Designing a nanobody against TrbA

The target is conjugal transfer protein TrbA from Megamonas: MTIKYNICEKRHEKKMTQKQLAMRAGISTAMVSFIENDKRQPTFLVIASIAKALNVKLDELVEIKDNYHYFRQ

The starting nanobody, numbered sequentially like the target: QVQLVESGGGLVQAGGSLRLSCAASGFSISSYVMHWYRQAPGKEREWVAAITPRRGYTHYADSVKGRFTISRDNAKNTVYLQMNSLKPEDTAVYYCNVAILISEDDTEPYWGQGTQVTVSA

Folding the sequences together gives this model.
Amino acid sequence: MTIKYNICEKRHEKKMTQKQLAMRAGISTAMVSFIENDKRQPTFLVIASIAKALNVKLDELVEIKDNYHYFRQ
Amino acid sequence: QVQLVESGGGLVQAGGSLRLSCAASGFSISSYVMHWYRQAPGKEREWVAAITPRRGYTHYADSVKGRFTISRDNAKNTVYLQMNSLKPEDTAVYYCNVAILISEDDTEPYWGQGTQVTVSA
């Protein structure tokens, strides 16, 4: 099971740079870059802060990618 | 030196298809989100699509979802935009873009010179 984060898409819809999003979410620009570039997985608090900064619902930012039988998890 | 070179633009009738290419040098596309933008005459540059480096997740503007496909070939360090079901509203100069982190709090955007796409009715 992996999670696709739609941060890049939603940020562009809101016409925000990575720096602007970082400032509004209270995190570094490097952190936004690392998350979008698949170099770092955000904690729940970080993804929630990003959702608030983008003014979107959390379920618009996360998409579960799963071909495994996850009901056994 | 980071360089992006777009190609593949041209004139096409509505409903047609084109495939754009973006050859990158001076960095590895396997390390960064790669983007396509477009700019129509008299309009602001608008984001079109993105592809993530490792997992290759794709993201699209609503106006192009289902018609455009971004892809990449890491061995050729090249990004593609397959454009199907083209509309006159897709007429624009198309730009390849990458933002590279230069400090903890700044990124530097790099742009190609663009390739013209014209869709006639």

Nothing here is measured in a lab; every structure and every effect on binding is a computed prediction.

1. Would S to I at position 31 and Y to R at position 32, both in the binder's CDR1, help or hurt the interaction? Prediction: neither, really. Both positions only graze the target's N37 before and after, and 31 loses a faint touch on the target's K39. There seems to be little at stake, and the starting sequence remains the baseline.

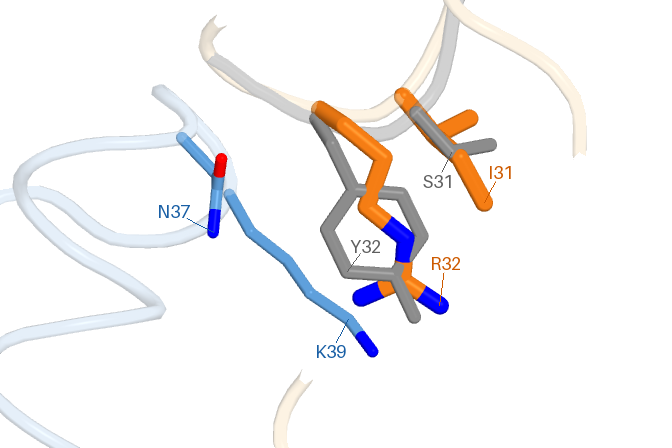
Positions 31 (S to I) and 32 (Y to R) near target N37 and K39, with old side chains gray, new ones orange and target residues blue. Throughout, dashed lines are the polar contacts of just the one model drawn; the text goes by what most predictions agree on, which may be fewer bonds.

2. True or false: R to Q at position 54 in CDR2, with L to N at position 101 in CDR3, would boost affinity. Prediction: false; affinity goes down. In the baseline, R54 hydrogen-bonds to the backbone of target D38, while L101 rests against the target's helical T29, A30 and F34. The variant has no reliable docked arrangement. A polar amide may suit that largely nonpolar patch poorly, though either mutation could be responsible.

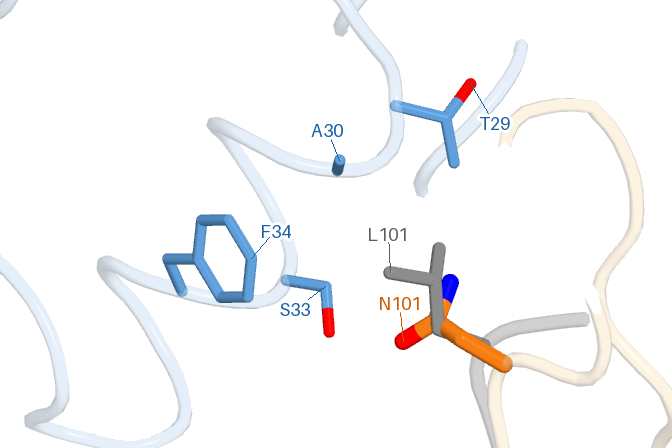
L to N at position 101, overlaid on the baseline's pose, with target T29, A30, S33 and F34.

3. Do Y to N at position 32 and R to G at position 54 reduce affinity? Prediction: no, affinity seems steady. N32 brushes target N37 as the tyrosine did, and glycine gives up the arginine's hold on target D38. Elsewhere, binder S31 gains a backbone hydrogen bond to target K39, and L101 slips off target T29. R54 looks dispensable, but the baseline stays.

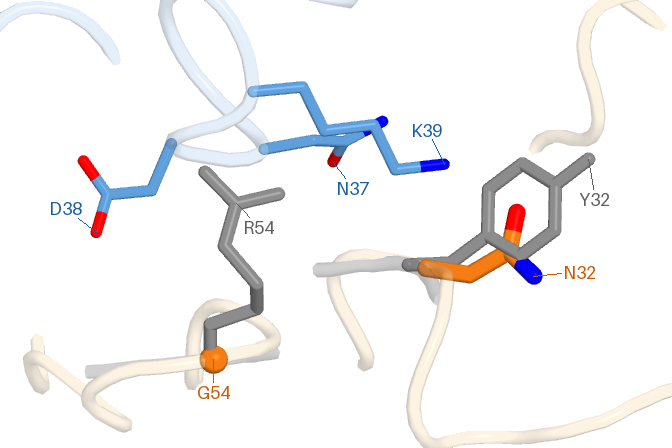
R to G at position 54 and Y to N at position 32, near target N37, D38 and K39.

4. Would L to M at position 101 help or hurt? Prediction: hurt. Leucine's fit against target T29, A30 and F34 gives way to a complex that cannot be placed with confidence. Methionine is also hydrophobic, so greasiness alone seems insufficient; the patch may prefer leucine's branched, less flexible shape.

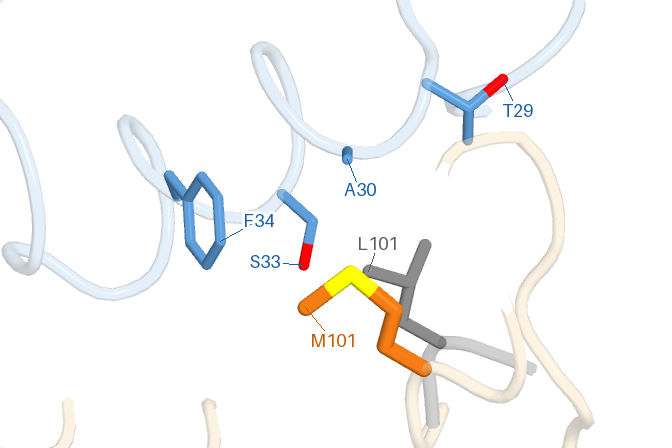
L to M at position 101, with target T29, A30, S33 and F34.

5. True or false: V to Q at position 33 in CDR1, with Y to F at position 57 in CDR2, would boost affinity. Prediction: true, affinity goes up. Valine lay against target E36 and N37. Glutamine keeps the backbone hydrogen bond to N37, bonds to E36 and reaches target C8. F57 loses tyrosine's hydrogen bond to target T2 but still leans on the target's strand residues K4 and K65. Binder W47 also picks up C8, and binder R55 makes a backbone hydrogen bond to target D38. The credit cannot be divided, and both mutations enter the baseline.

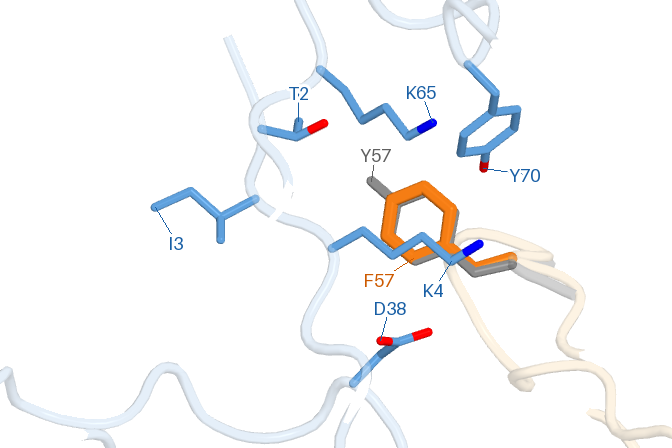
Y to F at position 57, with target T2, I3, K4, D38, K65 and Y70.

6. Do F to W at position 57 and L to K at position 101 reduce affinity? Prediction: yes, affinity seems to decrease. The larger ring keeps target K4 but trades K65 for T2 and D38. Lysine finds no lasting contact where leucine sat, and binder Q33 loses target C8 and its bond to E36. The vacated leucine patch is a plausible cause, though tryptophan may contribute.

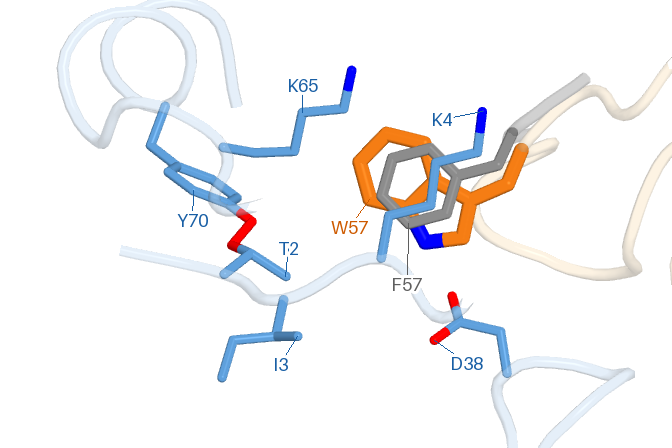
F to W at position 57, with target T2, I3, K4, D38, K65 and Y70.

7. Would F to M at position 57 help or hurt? Prediction: hurt. Methionine still touches target K4 but lets go of K65, and a new salt bridge from binder R55 to target D38 does not make up the difference. A phenyl ring probably spans the hydrocarbon stems of the two lysines better than a thin, flexible chain.

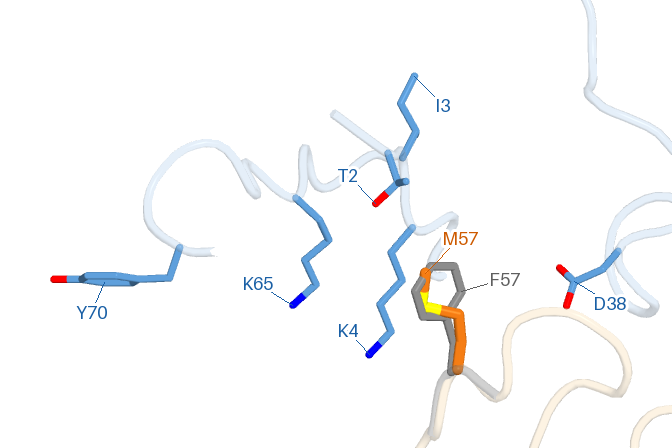
F to M at position 57, with target T2, I3, K4, D38, K65 and Y70.

8. True or false: L to K at position 101 and D to F at position 105, both in CDR3, would boost affinity. Prediction: false; affinity falls sharply. Neither new residue holds on to the target. Leucine's packing disappears, along with the backbone hydrogen bond from D105 to target T29, and binder Q33 loses its bonds to target E36 and N37. Together the mutations appear to unseat this part of CDR3.

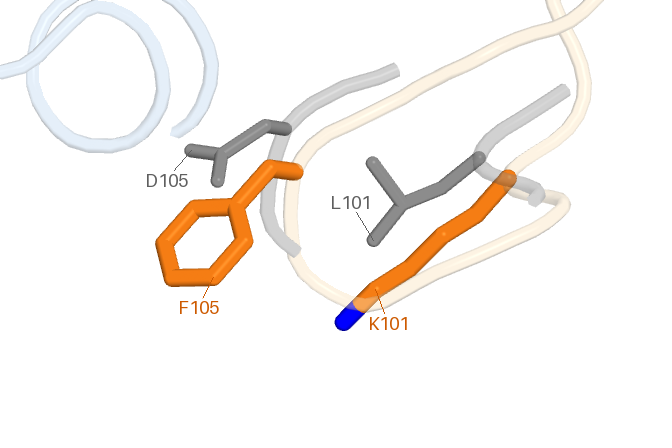
L to K at position 101 and D to F at position 105, with the old binder overlaid on the new pose and no target residue near enough to draw.

9. Do F to E at position 57 and H to T at position 59, both in CDR2, reduce affinity? Prediction: yes, affinity seems to decrease. Glutamate keeps target K4, loses K65 and puts a negative charge near the target's acidic D38. Histidine touched target K4, C8 and E9, whereas the smaller threonine reaches only E9. Repulsion and thinner packing could both matter.

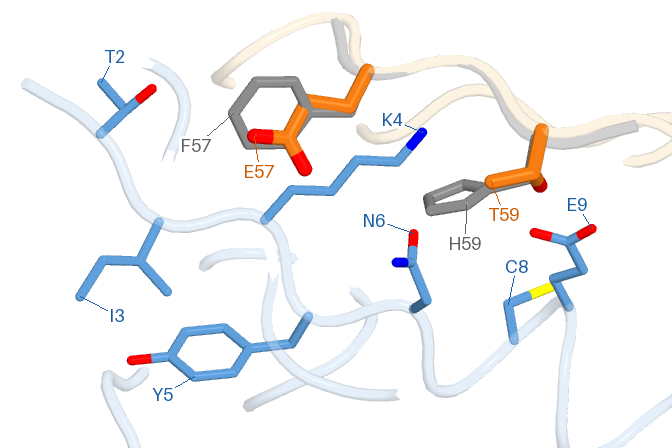
H to T at position 59 and F to E at position 57, with target T2, I3, K4, Y5, N6, C8 and E9.

10. Would S to F at position 31 and R to F at position 54 help or hurt? Prediction: neither, really. Position 31 goes from a glancing contact to a backbone hydrogen bond with target K39, and F54 covers K39 as well as the D38 that arginine touched. Meanwhile, binder Q33 loses target C8 and its bond to E36, and binder Y37 loses packing with target H12. Gains and losses may cancel, and the baseline is unchanged.

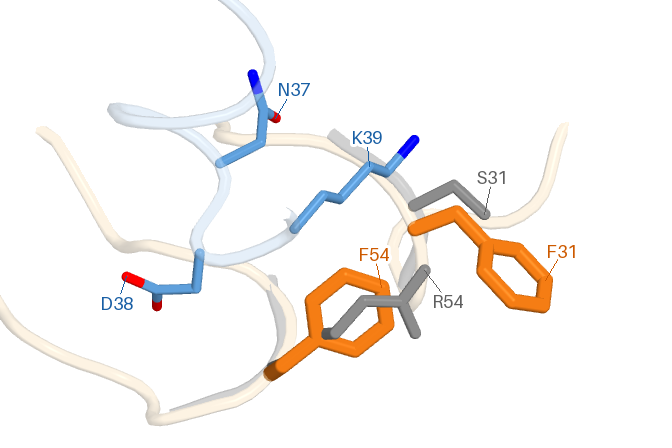
R to F at position 54 and S to F at position 31, near target N37, D38 and K39.

11. True or false: T to N at position 107 in CDR3 would boost affinity. Prediction: true, affinity goes up. Threonine only skims target Q18 and T29. Asparagine hydrogen-bonds to Q18 and settles against T29, while binder L101 extends its contact to target S33. The amide's slightly longer reach probably suits a glutamine partner, and N107 joins the baseline.

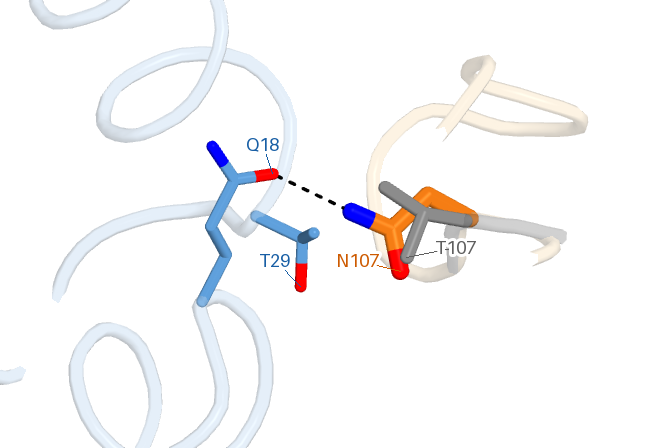
T to N at position 107, with target Q18 and T29.

12. Do S to E at position 31 and T to N at position 52 in CDR2 reduce affinity? Prediction: no, affinity seems to increase. E31 keeps serine's backbone hydrogen bond to target K39 and adds a salt bridge to it. N52 preserves threonine's bond and packing with target D38 and also bonds to the backbone of target E36. Either gain could explain the rise, which comes despite a lost salt bridge between binder K65 and target E9. Both mutations are carried forward.

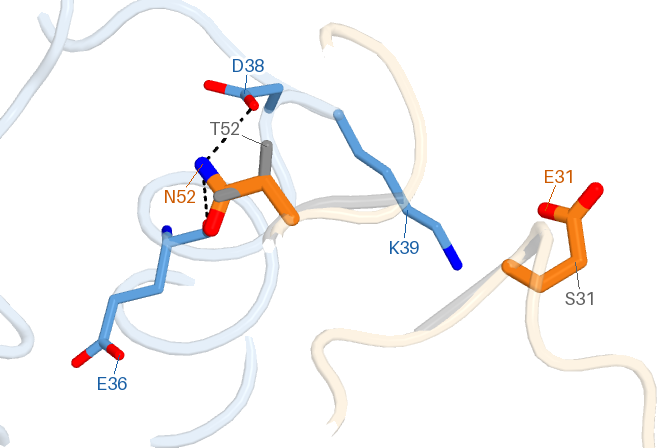
T to N at position 52 and S to E at position 31, with target E36, D38 and K39.

13. Would R to K at position 54 and D to S at position 106 in CDR3 help or hurt? Prediction: neither, really. Lysine drops arginine's contacts with target D38 and merely grazes K39. Serine gives up aspartate's salt bridge to target K19 for a faint touch on T29. Neither lost interaction seems essential, and the baseline stands.

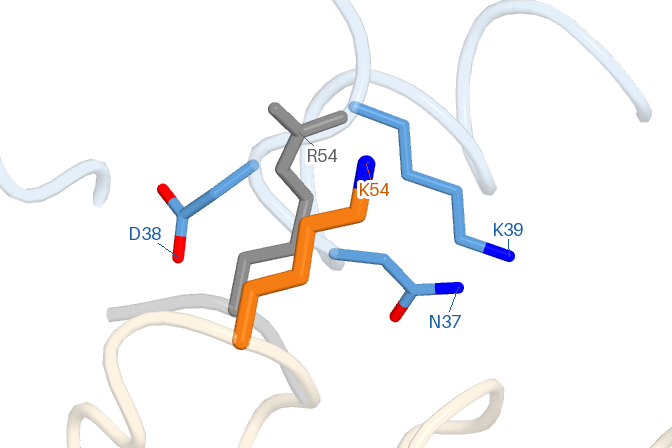
R to K at position 54, near target N37, D38 and K39.

14. True or false: N to R at position 52 and L to E at position 101 would boost affinity. Prediction: false; affinity drops steeply. No dependable binding geometry emerges, so the new contacts cannot be read. Arginine may be too long for asparagine's place by target E36 and D38, and glutamate brings charge to leucine's patch at target T29, A30, S33 and F34.

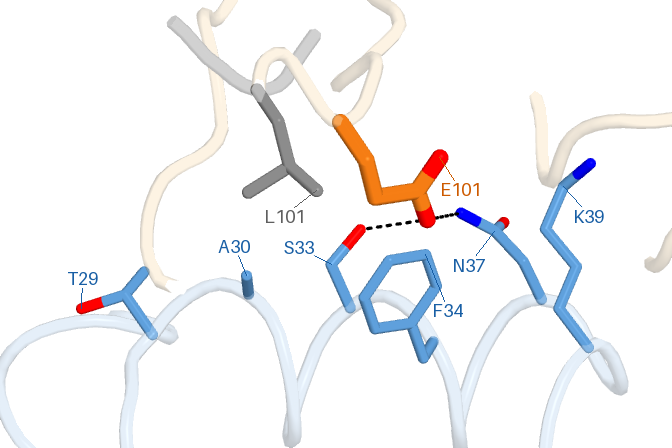
L to E at position 101, with target T29, A30, S33, F34, N37 and K39.

15. Does L to D at position 101 reduce affinity? Prediction: yes, affinity seems to decrease greatly. Aspartate keeps none of leucine's contacts, and the backbone hydrogen bonds from binder E104 to target T29 and A30 vanish too. With just one mutation involved, this suggests that leucine anchors the neighboring stretch of CDR3, a job a short, charged side chain cannot do.

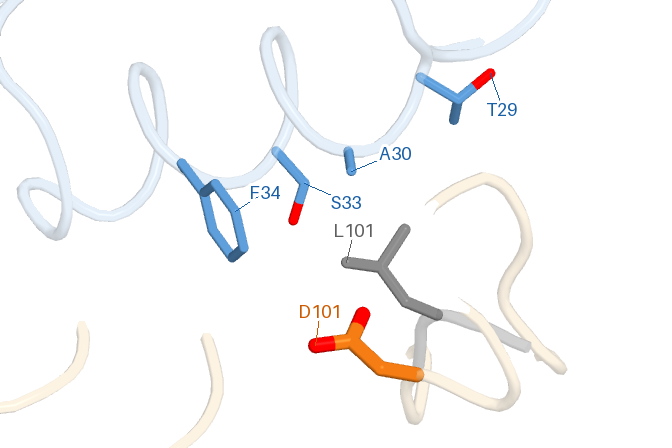
L to D at position 101, with target T29, A30, S33 and F34.

16. Would R to G at position 54 and R to L at position 55, both in CDR2, help or hurt? Prediction: help. Glycine abandons R54's contacts with target D38, and L55 only brushes target T2, where R55 pressed against both T2 and D38. The contacts do not explain the gain. Glycine might ease the loop's turn, but it brought no net benefit alongside a different mutation in design 3. This pair enters the baseline.

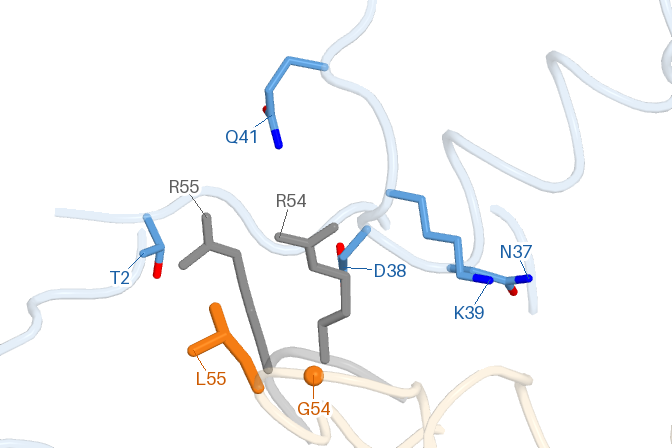
R to L at position 55 and R to G at position 54, with target T2, N37, D38, K39 and Q41.

17. True or false: E to S at position 31 and Q to R at position 33 would boost affinity. Prediction: false; affinity goes down a long way. Position 31 keeps its backbone bond to target K39. Q33 makes only light contacts in this baseline, whereas arginine presses against target C8 and E36 and hydrogen-bonds to N37 and the E36 backbone. Binder H59 shifts from C8 to target K4. These contacts leave the drop unexplained, although both mutations make the binder more positive against a lysine-rich target.

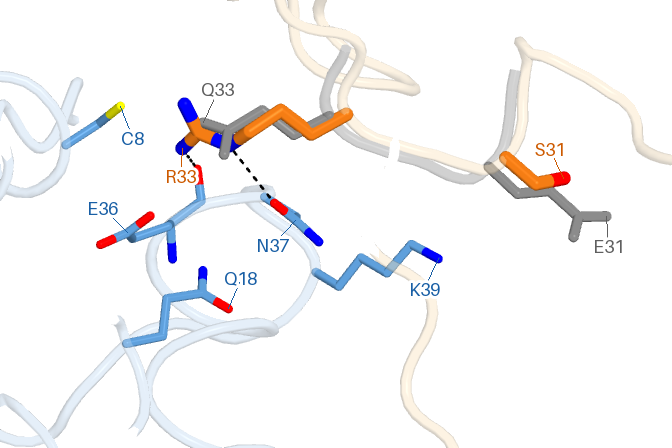
Q to R at position 33 and E to S at position 31, with target C8, Q18, E36, N37 and K39.

The best overall is design 16, which carries E31, Q33, N52, G54, L55, F57 and N107. It has a confidently modelled interface and is predicted to bind far better than the start: QVQLVESGGGLVQAGGSLRLSCAASGFSISEYQMHWYRQAPGKEREWVAAINPGLGFTHYADSVKGRFTISRDNAKNTVYLQMNSLKPEDTAVYYCNVAILISEDDNEPYWGQGTQVTVSA

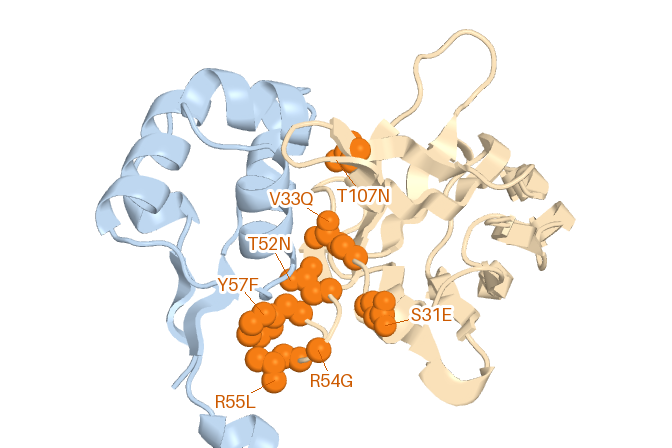
The whole final complex, with the target pale blue, the binder pale orange and side chains that differ from the start as orange spheres.

So what does TrbA want from a binder? Above all, the predictions favor leucine at binder position 101, set against target T29, A30, S33 and F34, with the backbone of binder E104 and D105 bonded alongside. They favor phenylalanine at 57, across target K4 and K65, and short amides at 107 for target Q18 and at 52 for target E36 and D38. Asparagine at 52, glutamate at 31 and glutamine at 33 all arrive in pairs of mutations, so their individual worth is uncertain. The binder's H59 and framework residues Y37 and W47 cover the target's C8, E9 and H12, though the framework pair is never varied.

Position 54 needs no large side chain, and 32 and 106 appear tolerant. The predictions argue against charged or polar residues at 101, against methionine at 101 or 57 and, less firmly, against arginine at 33 or 52 and glutamate or tryptophan at 57.